Client: Which surface of the target does this binder cover?

Consultant: A mostly helical, arginine-rich patch and an adjoining loop on MraZ, a transcriptional regulator from a Clostridiales bacterium.

Client: These are my sequences, the second a 68-residue minibinder.

Target: MARFINKMDAKGRIFIPAKLRDQIGSPMFVTLNQDKGYLSIYSNDRFQGIVEQFSKIPMTNPKIRHARRQIIGEALECDMDGQGRISVSSELWNRIGAAPSDEICIYQIEKDVLEICTKKYYDAVSETAEQESIDLDGYEITGL

Starting binder: MPPLSEEQIDRLYKRFSRELIELYSRGKPDSPAYRELRRQFQEFLESNEMGESFDEEMAFIERIGRAQ

The predicted pose of the binder on its target:
């Protein structure tokens, strides 16, 4: 899994890493993630598949209606510009606490799915994980 | 009137949502047809213990309708 770090510019734009551009394509869709520290970025085909899957779920469940409103209703269609940037709305950036000049971590989750968070959020999550001891639970790994 | 089944509620919800989105996207949110359908949708939601979400449902419908 590759991790990239790019800076958000004054207009809310970030570069899509060149290695990922063909796989994610244009347009792509930026929306809310189940983890409030992240935004998801989907290829067009992936996003349309998510929309189709929601269409088959009964809308009597309020959690499903809420998820649909968040994932589909808040999604932003983004085209890559000639320099490989996407312009994300201030509303979506605000949802993960991101502001211009922040460093944004970009993760490839699948070939056509990215997740992004602020480096500040990543560092906070990493610090919590580092506080937990490593326990092999009685298993032996040679060479440690 | 007998309570609607879960399947009936789902079909009506999806029909209401689709029709409201269509009317909104054609630029008719001030029309009598849109207002009446919106009123019927609200009654439908209230009759099926979904009335608390009416404002959120309309915000979703109108957001999708603007994007059409």
């Amino acid at each position: 899994m590759a991790r990239f770090i790019n800076k958000m510019d004054a207009k809310g734009r970030i570069f899509i890493p060149a290695k990922l551009r063909d796989q994610i394509g244009s347009p792509m869709f930026v929306t809310l993630n189940q983890d409030k520290g992240y935004l998801s970025i989907y290829s067009n085909d992936r996003f349309q598949g998510i929309v189709e899957q929601f269409s088959k779920i009964p809308m009597t469940n309020p959690k499903i209606r809420h998820a649909r409103r968040q994932i589909i209703g808040e999604a932003l269609e983004c085209d890559m510009d000639g320099q490989g940037r996407i312009s994300v709305s201030s509303e979506l950036w605000n949802r993960i606490g991101a502001a211009p000049s922040d460093e944004i971590c970009i993760y490839q989750i699948e070939k056509d799915v990215l997740e992004i968070c602020t480096k500040k959020y990543y560092d906070a999550v990493s610090e919590t994980a580092e506080q937990e001891s490593i326990d092999l639970d009685g298993y032996e790994i040679t060479g440690l | 009137m007998p309570p609607l089944s879960e399947e009936q509620i789902d079909r009506l919800y999806k029909r209401f949502s689709r029709e409201l989105i269509e009317l909104y996207s054609r630029g008719k949110p001030d029309s009598p047809a849109y207002r009446e359908l919106r009123r019927q949708f609200q009654e439908f939601l209230e009759s099926n213990e979904m009335g608390e979400s009416f404002d959120e449902e309309m915000a979703f419908i109108e957001r999708i309708g603007r994007a059409q």

Consultant: The binder's first helix lies along the target's loop, Ile57 to Thr60, and reaches its Arg65 and Arg68. The third helix faces the target's Arg65, Arg68, Arg69, Gly73 and Glu74. All structures and outcomes here come from computation, not from experiments. Each binder mutant is compared with the template, the best design so far.

Client: Suppose S17D/E57D were present. Would this become a poorer binder?

Consultant: No, a better one by prediction, so it becomes the template. Binder Ser17's hydrogen bond to target Arg68 becomes a salt bridge with aspartate. The shorter Asp57 keeps the bridge to target Arg69 but loses Arg65, as does binder Met50. The added charge pair plausibly drives the gain, though neither mutation is isolated.

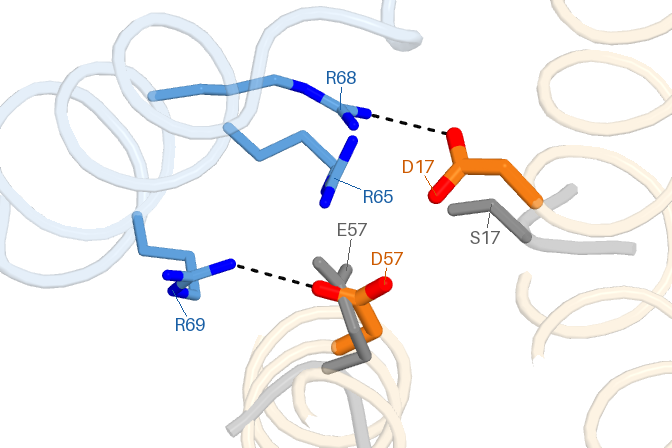
S17D and E57D near target Arg65, Arg68 and Arg69, with old side chains gray, new ones orange and target residues blue. Dashes in these pictures mark polar contacts in a single prediction; a bond that most other predictions lack is treated as absent in the text.

Client: Is M50R/R63K neutral for binding?

Consultant: No, it's predicted to be very detrimental, and the binder cannot be placed reliably. Binder Met50 sat near target Arg65, which could repel an arginine, and lysine may not reproduce binder Arg63's hydrogen bond to the backbone of target Gly73.

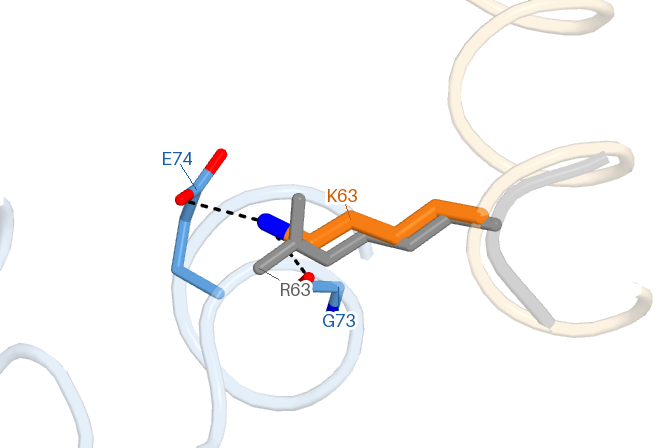
R63K beside target Gly73 and Glu74.

Client: Would Y13D/R63Y outcompete the template?

Consultant: No, it would be expected to lose badly, with no dependable binding mode. The binder gives up Tyr13's ring, which rested against target Met59 and Arg65, and Arg63, which bonded to target Gly73. Either loss could be responsible.

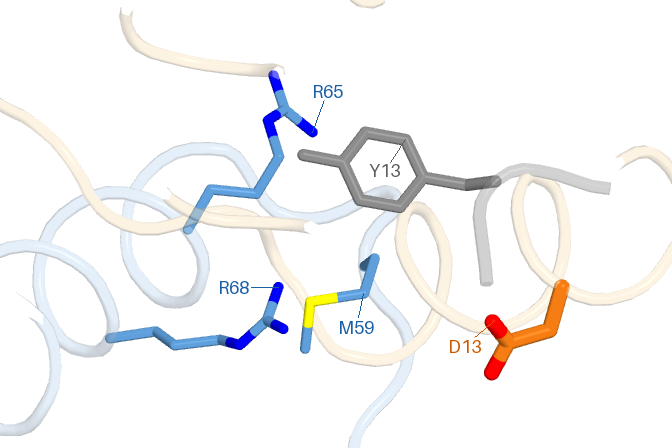
Y13D laid onto the template's pose, near target Met59, Arg65 and Arg68.

Client: Can you tell me whether D17S/S53A damages the interface?

Consultant: Yes, predicted binding suffers. Binder residue 53 only grazes target Arg65 either way, but Ser17 gives up the salt bridge to target Arg68. That is the likelier cause, and a new hydrogen bond from binder Tyr13 to Arg68 apparently cannot compensate.

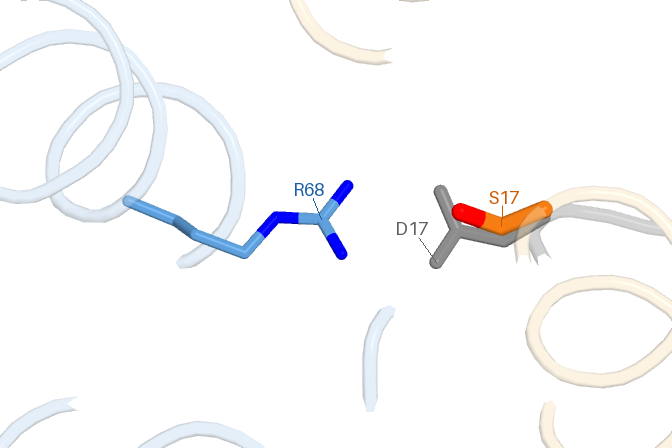
D17S beside target Arg68.

Client: So if I introduce D30N/S47R, does binding go down?

Consultant: No, it's predicted to hold steady, and the template stays. Neither binder position, one in a loop and one in the second helix, makes lasting contact with the target before or after.

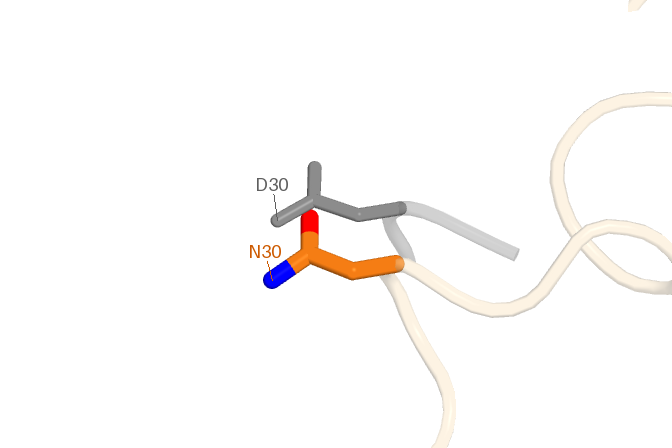
D30N, with no target residue close enough to draw.

Client: Suppose it carried D57L/I64L. Would it bind more poorly?

Consultant: Yes, in the prediction. Leucine cannot keep binder Asp57's salt bridge to target Arg69, and binder Glu56 lets go of that arginine too. Binder Met50 and Glu52 pick up target Arg65, while residue 64 stays marginal. Releasing Arg69 probably outweighs those gains.

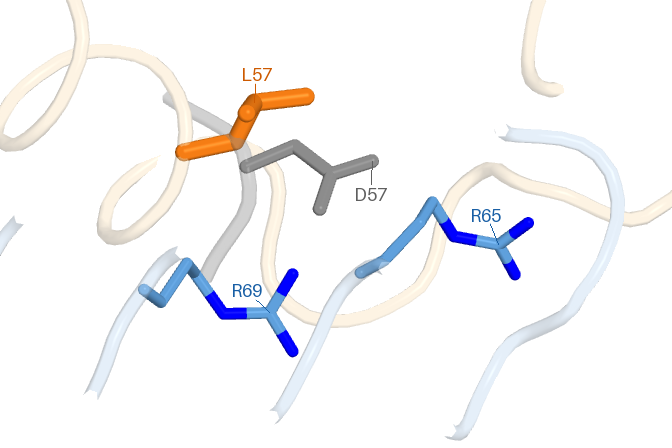
D57L near target Arg65 and Arg69.

Client: Is K14E/E56A a neutral change?

Consultant: No, it's computed to be severely detrimental, leaving the binder's position uncertain. Binder Lys14 donated hydrogen bonds to the backbone of target Ser55 and Ile57, which glutamate cannot do. Ala56 also lacks the charge that paired with target Arg69.

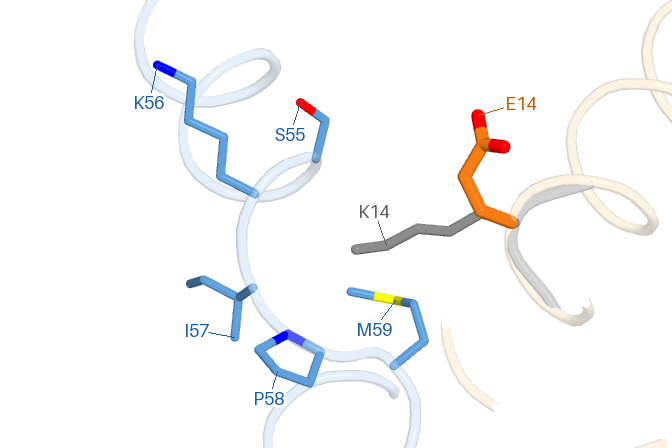
K14E laid onto the template's pose, beside target Ser55 to Met59.

Client: Would K14S/E56K outcompete the template?

Consultant: No, it's predicted to lose by far, again without a trustworthy placement. Serine is probably too short to reach the target backbone that binder Lys14 held, and Lys56 brings positive charge toward target Arg69.

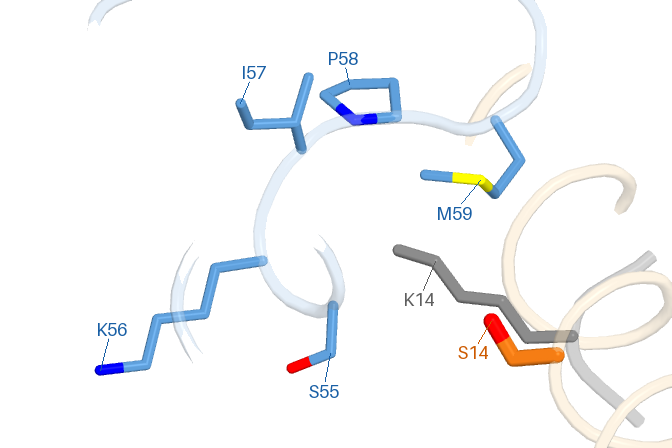
K14S beside target Ser55 to Met59.

Client: Does F44L/S53D damage the interface?

Consultant: No, it's predicted to benefit binding, and both mutations enter the template. Binder Ser53 only brushed target Arg65; aspartate forms a salt bridge with it, and binder Met50 settles against it again. Binder residue 44 stays off the target, so the new bridge is the likelier explanation.

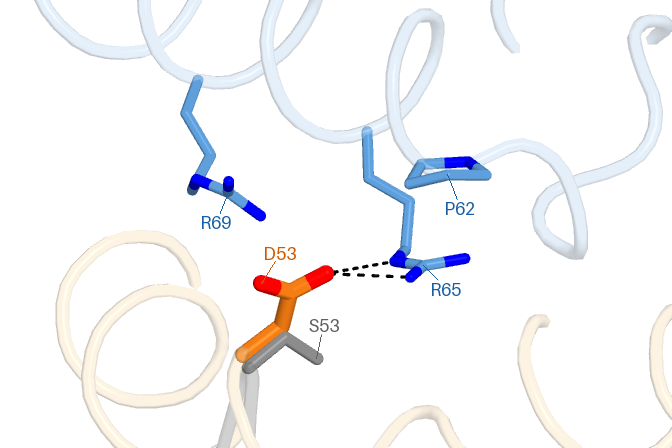
S53D near target Pro62, Arg65 and Arg69.

Client: If I introduce Y13T/D57T, does binding go down?

Consultant: Yes, predicted binding drops sharply. Binder Thr13 still touches target Met59 but loses the ring's contact with Arg65. Thr57 forfeits the bridges that Asp57 makes to target Arg65 and Arg69 in this template. Binder Asp53 picks up Arg69, but size and charge both seem to be missed.

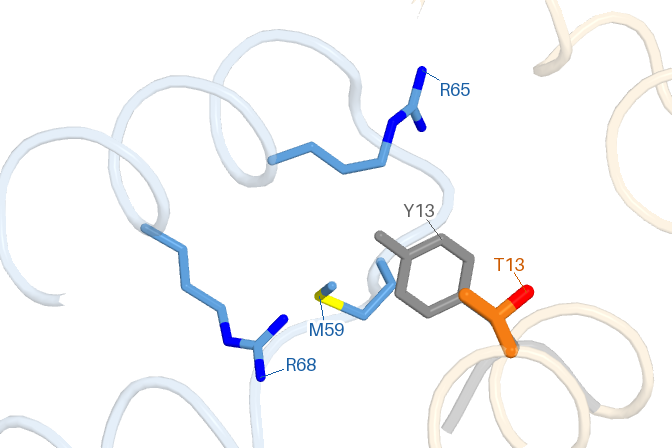
Y13T near target Met59, Arg65 and Arg68.

Client: Suppose E6P/D53S were present. A poorer binder?

Consultant: Yes, far poorer by prediction. Binder Ser53 loses the salt bridge to target Arg65. Binder residue 6 just skims target Thr60 either way, though proline might disturb the start of the first helix.

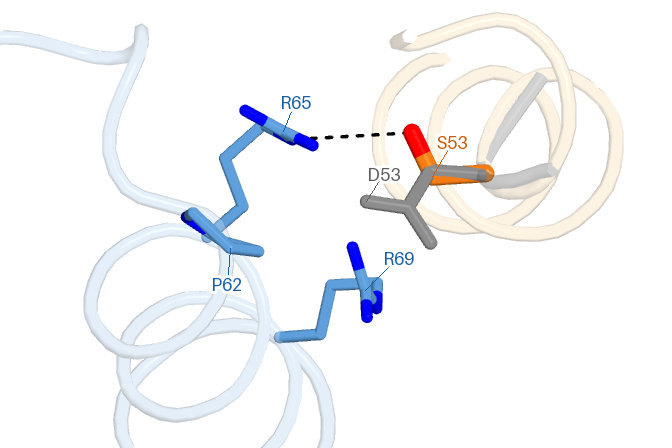
D53S near target Pro62, Arg65 and Arg69.

Client: Is K14E/E56K neutral?

Consultant: No, it's predicted to be highly detrimental. The binder shifts: its Glu14 lies against the target loop without the backbone hydrogen bonds, and its Ile9 and Asp10 lose their original loop contacts. Binder Lys56 bridges to target Glu74 instead of Arg69. A new salt bridge need not make up for displaced anchors.

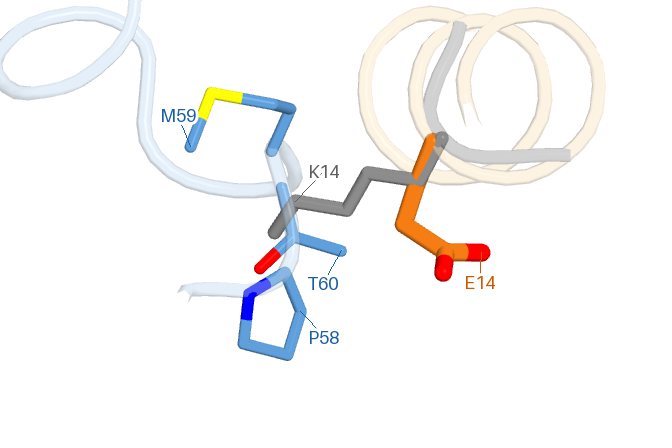
K14E near target Pro58, Met59 and Thr60, with the old binder laid onto the new pose.

Client: Would D17S/E56Q outcompete the template?

Consultant: No, it would be expected to lose. Binder Ser17 drops the bridge to target Arg68, and Gln56 lies against target Arg69 without pairing charges. Binder Asp53 gains a bridge to Arg69, yet neutralizing these acids appears costly.

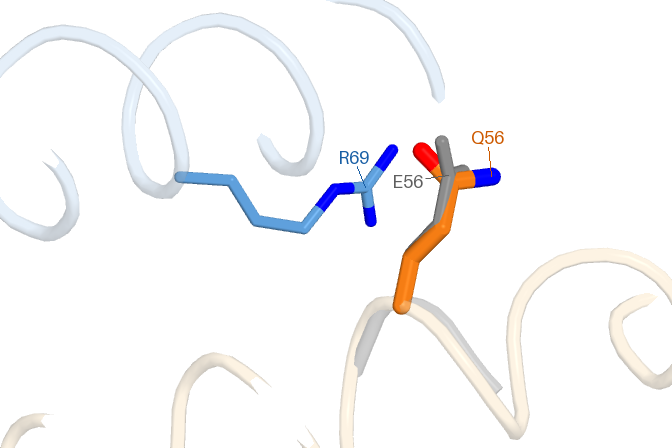
E56Q beside target Arg69.

Client: Can you tell whether R38E/D57E damages the interface?

Consultant: Yes, predicted binding suffers greatly, and no reliable arrangement emerges. Binder Arg38 had no stable target contact, and Glu57 keeps the charge that paired with target Arg65 and Arg69. The contacts don't explain this result.

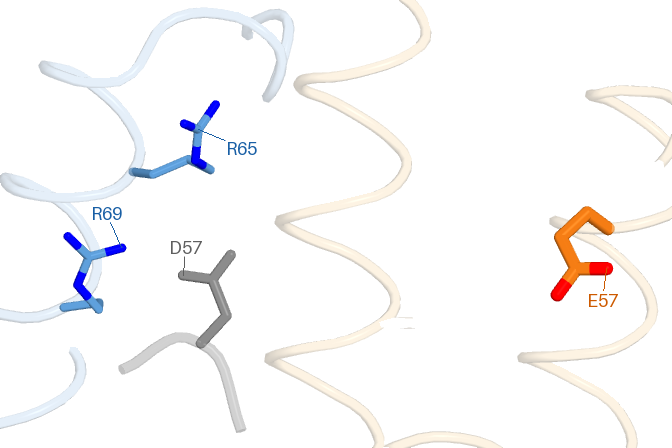
D57E laid onto the template's pose, near target Arg65 and Arg69.

Client: So with E6N/K14Q, does binding go down?

Consultant: Yes, it's predicted to fall steeply. Binder Asn6 gains contact with target Thr60. Gln14 keeps the hydrogen bond to target Ser55 but loses Ile57 and Met59. Lysine's long, charged arm seems hard to replace.

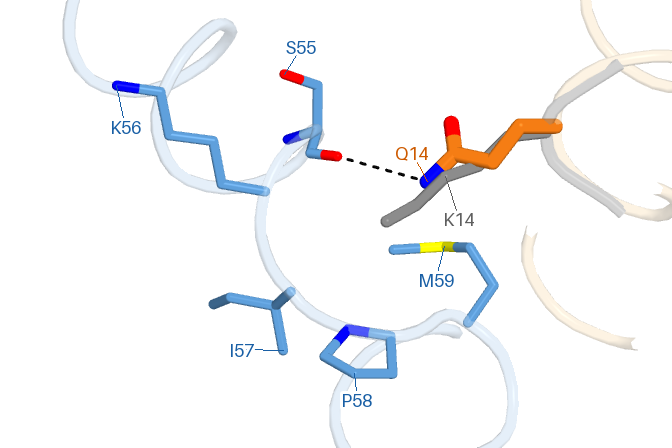
K14Q beside target Ser55 to Met59.

Client: Suppose it had Y13F/D57E. Would it be poorer?

Consultant: No, about as good in the prediction, so the template stays. Binder Phe13 keeps the contacts with target Met59 and Arg65, suggesting the hydroxyl is dispensable. Glu57 holds target Arg69 and trades Arg65 for Arg68. Its tolerance here casts suspicion on R38E in the earlier pair.

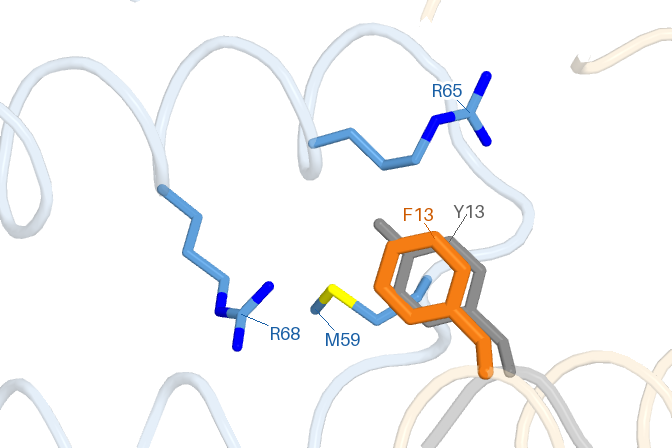
Y13F near target Met59, Arg65 and Arg68.

Client: Is E6Y/D53E neutral?

Consultant: No, it's predicted to be detrimental. Binder Tyr6 hardly reaches target Thr60, like the glutamate before it. Glu53 bridges target Arg65 and Arg69, but binder Asp57 loses Arg65. The longer acid may be competing with its neighbour.

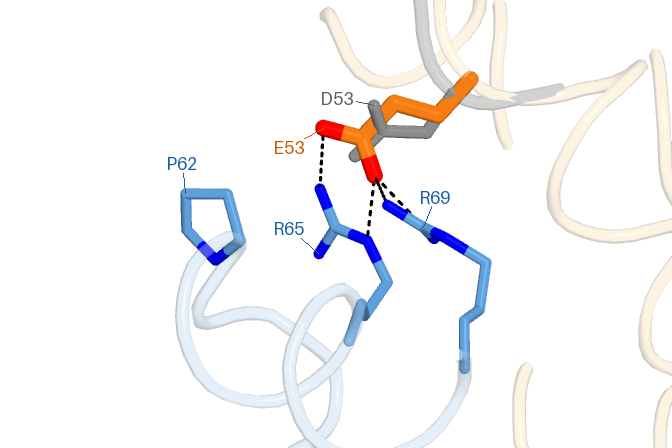
D53E near target Pro62, Arg65 and Arg69.

Client: Would Y13F/L45M outcompete the template?

Consultant: Yes, it's predicted to, and it becomes the template. Binder Phe13 now contacts target Arg68 as well as Met59 and Arg65, while Met45 just reaches Arg65. Binder Asp57 nestles against Arg65 and adds a bridge to Arg68. Y13F gave no gain alongside D57E, so the benefit may depend on Met45 or on keeping Asp57.

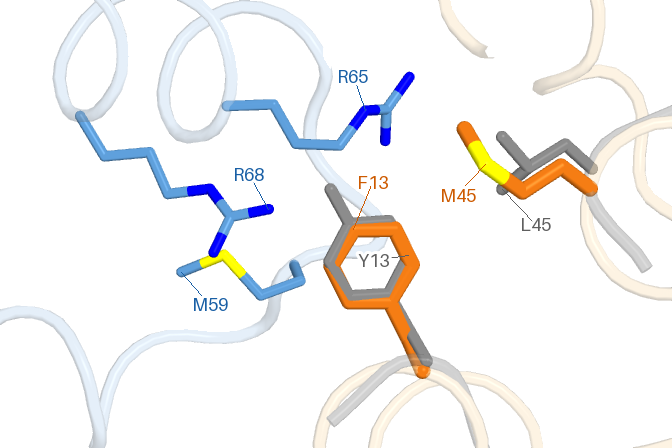
Y13F and L45M near target Met59, Arg65 and Arg68.

Client: Does F16Y/A33E damage the interface?

Consultant: Yes, predicted binding suffers. Neither binder position has lasting target contact before or after, yet binder Asp57 fits less closely against target Arg65. The effect may be indirect; the contacts say little more.

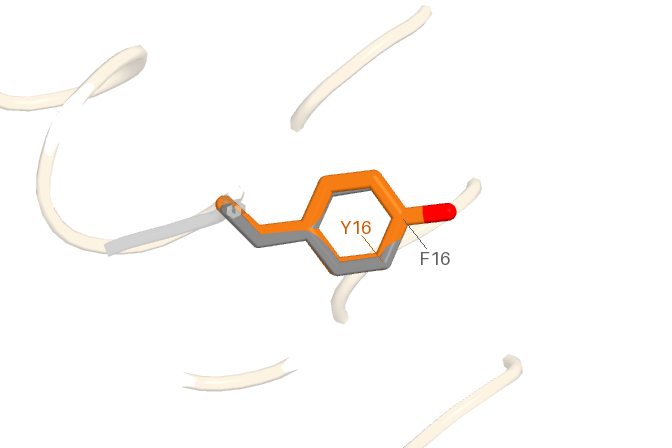
F16Y, with no target residue close enough to draw.

Client: Which design is best overall?

Consultant: The one carrying Y13F/S17D/F44L/L45M/S53D/E57D. It is predicted to bind far better than the start, with a confidently modelled interface.

Final binder: MPPLSEEQIDRLFKRFDRELIELYSRGKPDSPAYRELRRQFQELMESNEMGEDFDEDMAFIERIGRAQ

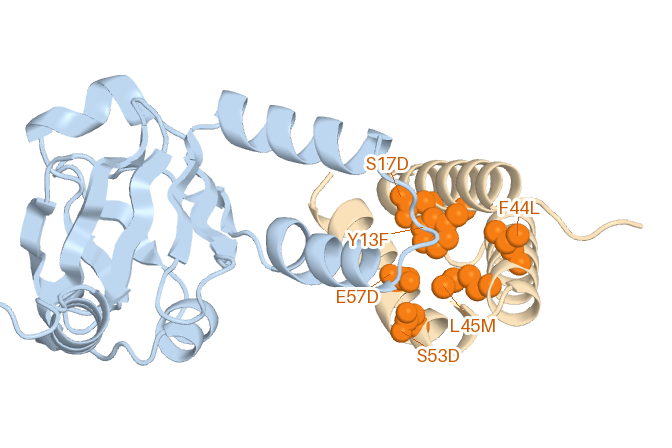
The final complex, target pale blue and binder pale orange, with side chains that differ from the start as orange spheres.

Client: What does this target want from a binder?

Consultant: The predictions favor acids facing its arginines: binder Asp17 for target Arg68, Asp53 for Arg65, Glu56 for Arg69, and Asp57 for all three. Glutamate can serve at 57, but aspartate looks safer there and at 53.

They also favor an aromatic ring at binder position 13, against target Met59 and the arginines, and Lys14 bonding to the backbone of target Ser55 and Ile57. Binder Glu6, Ile9 and Asp10 line the target loop, Met50 meets Arg65, Phe60 covers Arg68, Arg69, Ile72 and Gly73, and Arg63 bonds to Gly73.

Mutations came in pairs, so individual blame remains inference. Still, the predictions argue against neutralizing or reversing the arginine-facing acids, placing positive charge near those arginines, shrinking the ring at 13, or replacing Lys14 or Arg63.